# Side-chain requirements of a nanobody against a thioredoxin family protein

A surface that mixes apolar side chains with acidic groups and exposed backbone poses a chemical problem: a binder has to cover the greasy parts without stripping water from polar groups that it cannot pair. The site studied here, on a thioredoxin family protein from Devosiaceae, presented such a mixture across helices, strands and loops.

Target sequence: MRLSRRLFLTLGVTAGAGLAAGAGLMRAASAQVVHYEYTPEILAEFAASGSPYIVNFWASWCTTCALQQRVIGELQAESQAYLNVPVIRVDWDRERQGELVARLAIPRRSTLVLMDGEEEISRLVAETRREAIEAMFTMAI

Starting nanobody (VHH) sequence: QLQLVESGGGLVQAGGSMRLSCAASRNIGNYFMGWHRQAPGKQRELVAKIYRTRIYYADSVKGRFTISRDNTKNTVYLQMNSLKVEDTAVYYCAALDPELLEKYWGQGTQVTVSS

The two are predicted to dock like this:
Amino acid sequence: MRLSRRLFLTLGVTAGAGLAAGAGLMRAASAQVVHYEYTPEILAEFAASGSPYIVNFWASWCTTCALQQRVIGELQAESQAYLNVPVIRVDWDRERQGELVARLAIPRRSTLVLMDGEEEISRLVAETRREAIEAMFTMAI
Amino acid sequence: QLQLVESGGGLVQAGGSMRLSCAASRNIGNYFMGWHRQAPGKQRELVAKIYRTRIYYADSVKGRFTISRDNTKNTVYLQMNSLKVEDTAVYYCAALDPELLEKYWGQGTQVTVSS
């Protein structure tokens, strides 16, 4: 069952909290991550979609998260199939004490969870290696 | 440790058909199973993947290739129809354990499509 609704896409800028001071380190991070901003309603829509999706617990000040965003952005830029994998970005500062983080037992920001409906298929915690993140996208397509 | 062995490759004329098989050394029901290929001078690319009831095909093969599996034989198949010269490649069977994120590869089987 395909989503053809008015779901909004957030074209996120990957300028993390440390990027201003270390511009040389982040100048190579050119791809913006295509994602949906988390709401319970958006999560419920993707859980009902019949297609896998990724939930990304993220914070703007998190340098590990910035590295993950760079990898995700590169994958999305390189492959339409990877771009079509829904990425729901969850603001850690807003949600860390909320129902979703508690229900999924999320240990920290920089966590990626591959979901199919209500089932968790796989998770990555603080993982930044391209091979590992790409494996999650390959599982999702 | 999972072992994968491909078979069924060879020479075929353009427009023809060929079926590849991938025999696994143990139950594959909980693995993402897939076929990748590597043409001369190119990077390895995902061709088809099956996980439970979900199937993916690369756009270049959609409508021509069919992935399937028989869990009672621990075997994954790739039926390739309407073959083109650009399908010439070494075809690899792959398995991915979603819990451990461990990948397993076969040794590959050559498919050569002649015009």

Residues were numbered sequentially along each chain, not by an antibody scheme. All structures and binding outcomes were computed rather than measured. Each mutant was made from the best design so far and compared with it.

## 1. Lys49Asp

With Lys49Asp, the binder was predicted to end up binding far worse. Lys49, in CDR2, had formed hydrogen bonds to the backbone of target Thr138, Met139 and Ile141, whereas the aspartate mutant could not be placed reliably on the target. A carboxylate cannot donate such bonds and was probably repelled by the backbone carbonyl oxygens. The starting design was retained.

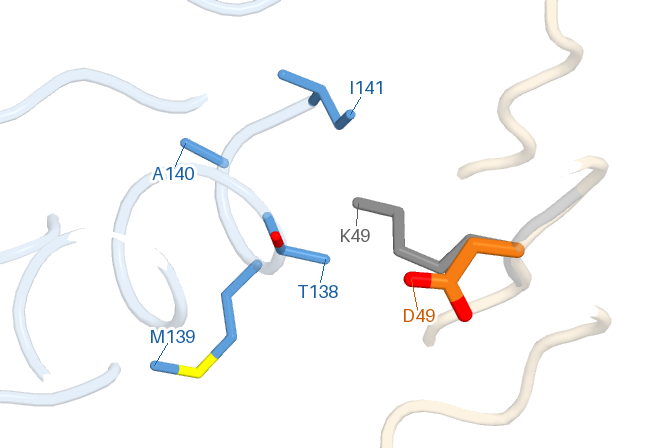
Lys49Asp laid onto the earlier pose, with the old side chain in gray, the new one in orange and target Thr138, Met139, Ala140 and Ile141 in blue. Dashes in these pictures mark polar contacts in a single prediction; only those that persist from model to model count as bonds in the text.

## 2. Lys103Trp

The next swap was Lys103Trp, and predicted affinity improved. Lys103, in CDR3, had made no lasting contact, but tryptophan rested against target Thr138, while binder Lys49 lost its hydrogen bond to that residue's backbone. The broad indole ring presumably buried enough helix surface to outweigh the loss. The swap was carried forward.

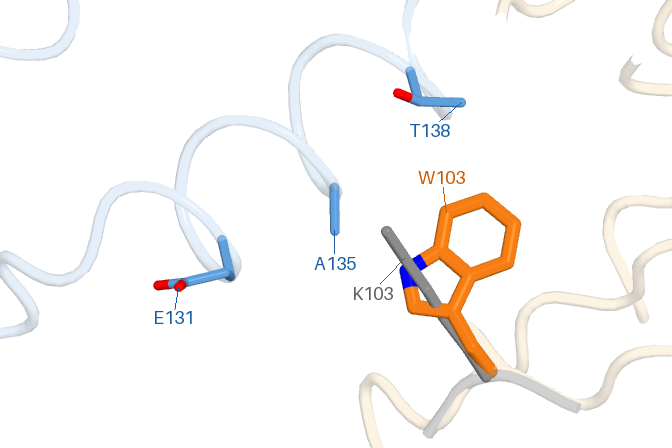
Lys103Trp beside target Glu131, Ala135 and Thr138.

## 3. Lys49Val

Introducing Lys49Val raised the binder's predicted affinity. The remaining lysine bonds, to the backbone of target Met139 and Ile141, disappeared, and valine found no regular partner. The pose shifted, however: binder Leu46 met target Tyr82, binder Leu96 met target Thr138, and binder Arg54 moved its hydrogen bond from the backbone of target Gly50 to that of Ile141. Binder Phe32 left target Ile121, and binder Arg52 lost its salt bridge to target Glu119.

The benefit therefore seemed indirect. Unlike lysine or aspartate, a small neutral residue may have let the surfaces settle without a charge between them. Val49 was kept alongside Trp103.

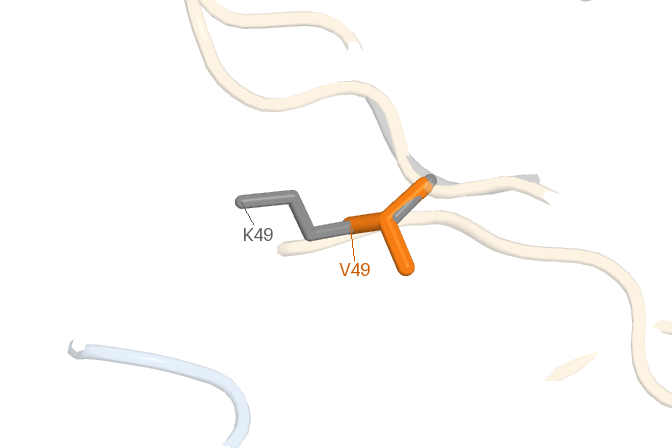
Lys49Val, with the old binder laid onto the new pose.

## 4. Arg54Ile

As for Arg54Ile, the modelled binder ended up binding worse. Arg54, in CDR2, had been hydrogen-bonded to the backbone of target Met139 and Ile141, and isoleucine made no persistent contact. The shorter, apolar side chain apparently lacked the reach and the donor groups that this exposed backbone required. Arginine stayed.

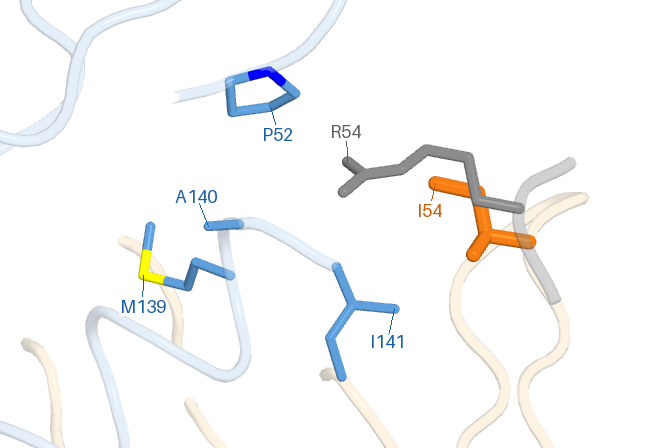
Arg54Ile with target Pro52, Met139, Ala140 and Ile141.

## 5. Trp103Tyr

Trp103Tyr followed, and computed affinity worsened. In the current pose, binder Trp103 lay along target Glu131, Glu134, Ala135 and Thr138 and formed a hydrogen bond to the Glu131 backbone. Tyrosine only grazed Ala135 and Thr138, suggesting that a single ring was too small to span these helical turns. The swap was discarded.

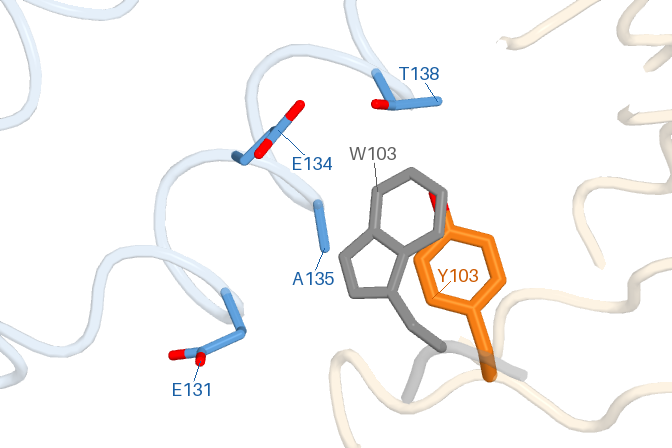
Trp103Tyr with target Glu131, Glu134, Ala135 and Thr138.

## 6. Trp103Thr

Introducing Trp103Thr sharply lowered the predicted affinity. Threonine held none of the tryptophan's contacts with the helix. Elsewhere, binder Arg54 gained contact with target Pro52, while binder Leu46 parted from target Tyr82. The larger penalty than with tyrosine was consistent with a side chain too short even to brush the helix, and tryptophan was retained.

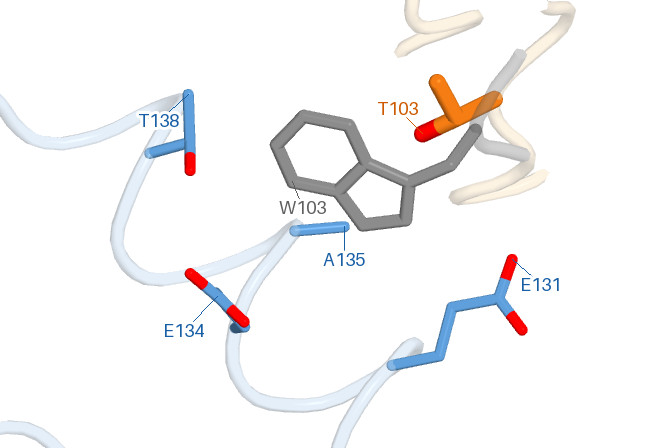
Trp103Thr with target Glu131, Glu134, Ala135 and Thr138.

## 7. Trp103Asn

With Trp103Asn, the binder was expected to bind far worse. Where tryptophan had covered the target helix from Glu131 to Thr138, the mutant had no dependable binding arrangement. Asparagine can donate a hydrogen bond, as indole can, so the missing properties were more likely reach and apolar area. The best design so far was unchanged.

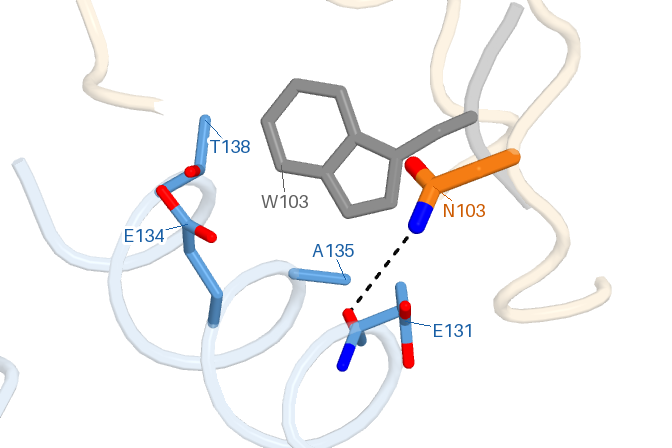
Trp103Asn with target Glu131, Glu134, Ala135 and Thr138.

## 8. Tyr56Arg

Tyr56Arg was tried in CDR2, and modelled affinity fell steeply. Binder Tyr56 had leaned on target Ala81 and Ile141 and formed a hydrogen bond to the Ala81 backbone. With arginine, the binder's placement became uncertain. A flexible, charged side chain was plausibly a poor substitute for a flat ring against these apolar residues, and the swap was dropped.

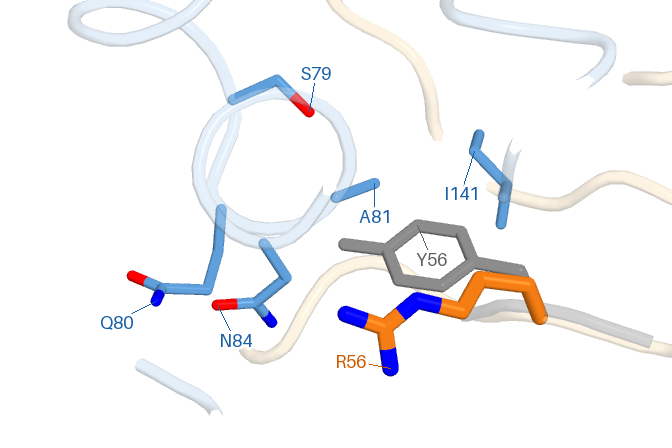
Tyr56Arg laid onto the earlier pose, near target Gln80, Ala81, Asn84 and Ile141.

## 9. Phe32Trp

Placing Phe32Trp in the binder greatly lowered its computed affinity. Phe32, in CDR1, had sat against target Thr138 and Met139; tryptophan kept those contacts and added a hydrogen bond to the Thr138 backbone. But the pose moved. Binder Arg52 and Arg54 gained target Glu119 and Pro52, respectively, while binder Leu46 left target Tyr82, binder Leu96 left target Thr138, and binder Trp103 lost its bond to target Glu131.

The bulkier ring may have won its local bond at the expense of the wider fit. Phenylalanine stayed.

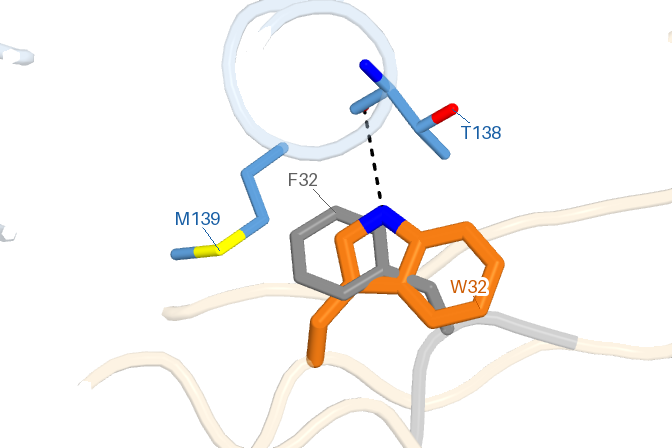
Phe32Trp beside target Thr138 and Met139.

## 10. Trp103Gly

As for Trp103Gly, the binder ended up with far weaker predicted binding. Glycine removed the entire side chain that had lain along target Glu131, Glu134, Ala135 and Thr138, and no trustworthy pose emerged. Lost coverage of the helix was again the likeliest cause, perhaps compounded by a more flexible CDR3. The mutant was set aside.

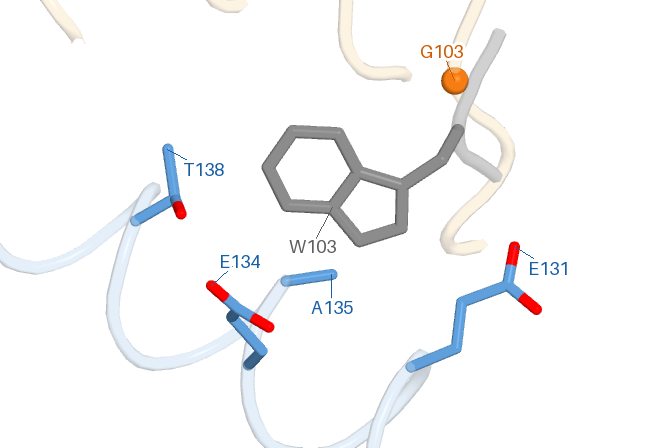
Trp103Gly with target Glu131, Glu134, Ala135 and Thr138.

## 11. Leu101Val

Leu101Val came next, and predicted affinity improved greatly. Leu101, in CDR3, had touched only target Met139, whereas valine nestled against Leu124, Ala132 and Met139. The pose shifted, restoring the contact of binder Phe32 with target Ile121, the salt bridge from binder Arg52 to target Glu119, and the bond from binder Arg54 to the target Gly50 backbone. In exchange, binder Leu46 left target Tyr82, and binder Trp103 left target Glu131.

The shorter, beta-branched side chain probably fitted more closely between strand and helix, allowing the other loops to reseat. Val101 joined Val49 and Trp103 in the best design so far.

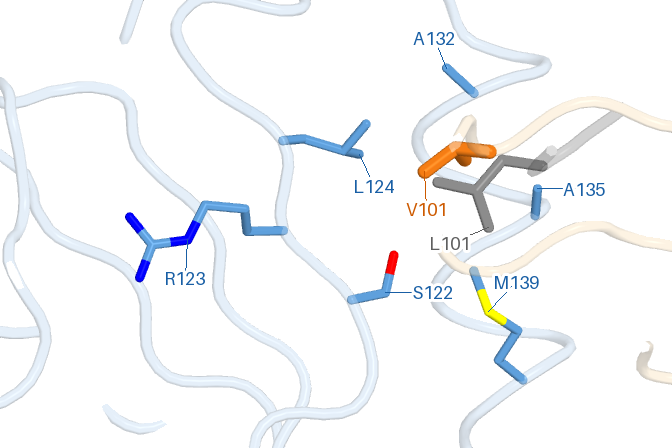
Leu101Val among target Leu124, Ala132, Ala135 and Met139.

## 12. Phe32Tyr

Introducing Phe32Tyr lowered the expected affinity by a wide margin. Binder Phe32 had covered target Ile121 and Met139; in a displaced pose, tyrosine lay against Thr138 and Met139 and formed a hydrogen bond to the Met139 backbone. Binder Arg52 lost target Glu119, and binder Arg54 lost target Gly50 and Pro52. In the binder's framework, Leu46 regained target Tyr82, and Arg44 paired with target Glu134 but approached the like charge of target Arg130.

As with tryptophan, a larger ring system bearing a donor seemed to draw the binder out of a better arrangement. The swap was rejected.

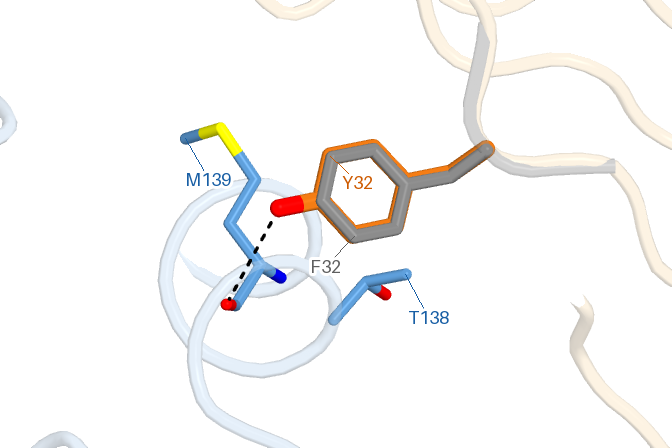
Phe32Tyr near target Thr138 and Met139, with the old binder laid onto the new pose.

## 13. Leu96Gly

With Leu96Gly, the modelled binder bound far worse. Leu96, in CDR3, had pressed against target Ala135 and Met139, but glycine scarcely reached Met139. Binder Val101 exchanged target Ala132 for Ala135 and Met136, and binder Tyr51 closed on target Ile121. Meanwhile, binder Tyr56 lost target Ala81, and binder Pro98 lost its backbone bond to target Ser122. These adjustments apparently could not make up for a gap in the apolar core, and leucine was retained.

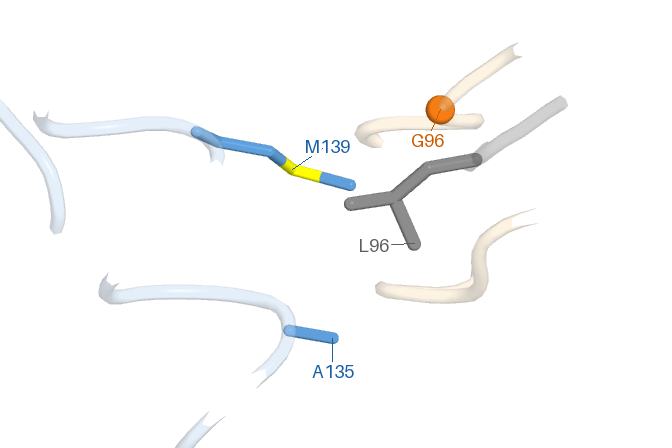
Leu96Gly beside target Ala135 and Met139.

## 14. Tyr51His

The swap Tyr51His was made in CDR2, and computed affinity worsened severely. Binder Tyr51 had only skimmed target Ile121, and histidine had no consistent partner, so direct contacts did not explain the size of the effect. The pose changed, with binder Phe32 moving from target Ile121 to Thr138 and binder Arg52 and Arg54 releasing target Glu119 and Gly50. Binder Arg44 again paired with target Glu134 while nearing target Arg130. Tyrosine, which may have supported the loop's position, was kept.

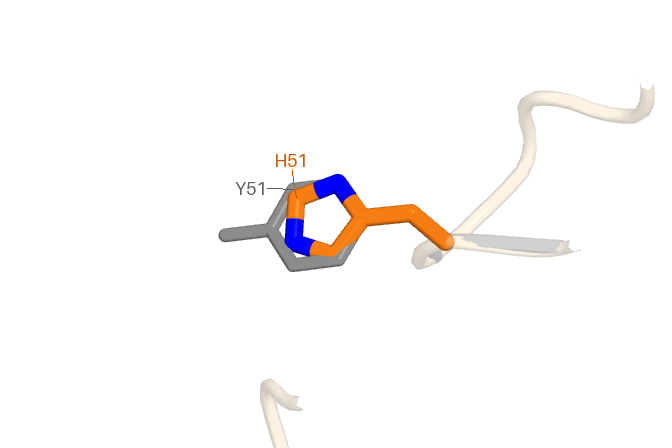
Tyr51His, with the old binder laid onto the new pose.

## 15. Pro98Thr

Introducing Pro98Thr into CDR3 strongly reduced the predicted affinity. Threonine preserved proline's backbone hydrogen bond to target Ser122 and added contact with target Met139, but binder Arg54 lost its bond to target Gly50. These modest changes accounted poorly for so large a drop; proline's ring may have held the loop in a shape suited to the site. The swap was not carried forward.

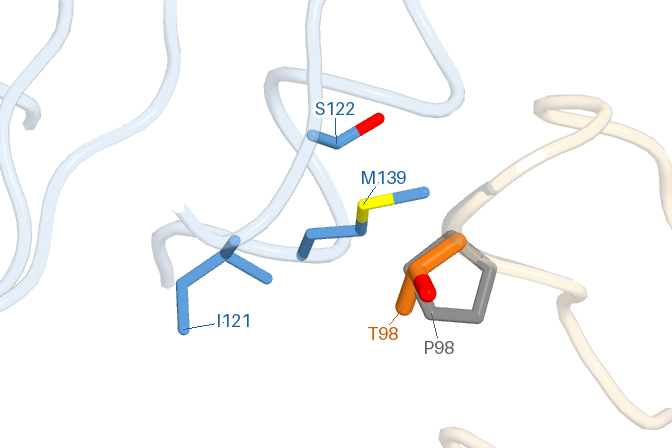
Pro98Thr with target Ile121, Ser122 and Met139.

## The resulting design and the target's preferences

The best design overall combined Lys49Val, Leu101Val and Lys103Trp. It was predicted to bind far better than the start, and its interface was modelled with confidence.

Final nanobody sequence: QLQLVESGGGLVQAGGSMRLSCAASRNIGNYFMGWHRQAPGKQRELVAVIYRTRIYYADSVKGRFTISRDNTKNTVYLQMNSLKVEDTAVYYCAALDPELVEWYWGQGTQVTVSS

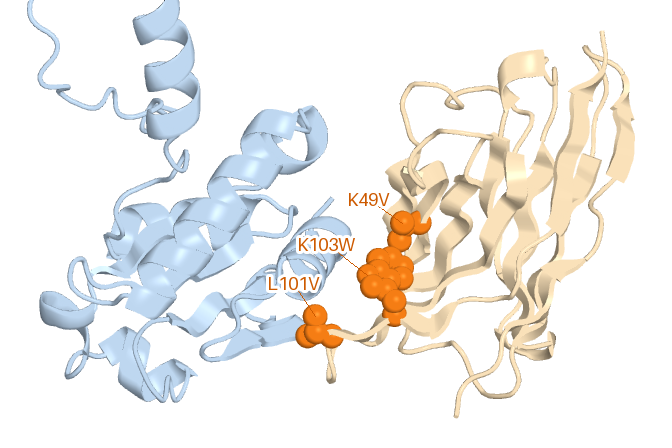
The final complex, with the target in pale blue, the binder in pale orange and the side chains that differ from the start as orange spheres.

The predictions favored an apolar cluster around target Met139, formed by binder Phe32, Leu96 and a compact Val101, which together also covered target Ile121, Leu124, Ala132 and Ala135. Aromatic side chains extended it, with binder Trp103 on target Ala135 and Thr138, and binder Tyr56 on target Ala81 and Ile141. Polar links ran from binder Arg52 to target Glu119, from binder Arg54 to the target Gly50 backbone, and from the backbone of binder Pro98 to target Ser122. Binder Val49 and Tyr51 were preferred despite making little or no direct contact.

On the binder, the predictions argued against charge at positions 49 and 56, smaller side chains at 51, 54, 96 and 103, and the loss of proline at 98. At position 32, they favored plain phenylalanine over larger aromatics, even when those added a hydrogen bond.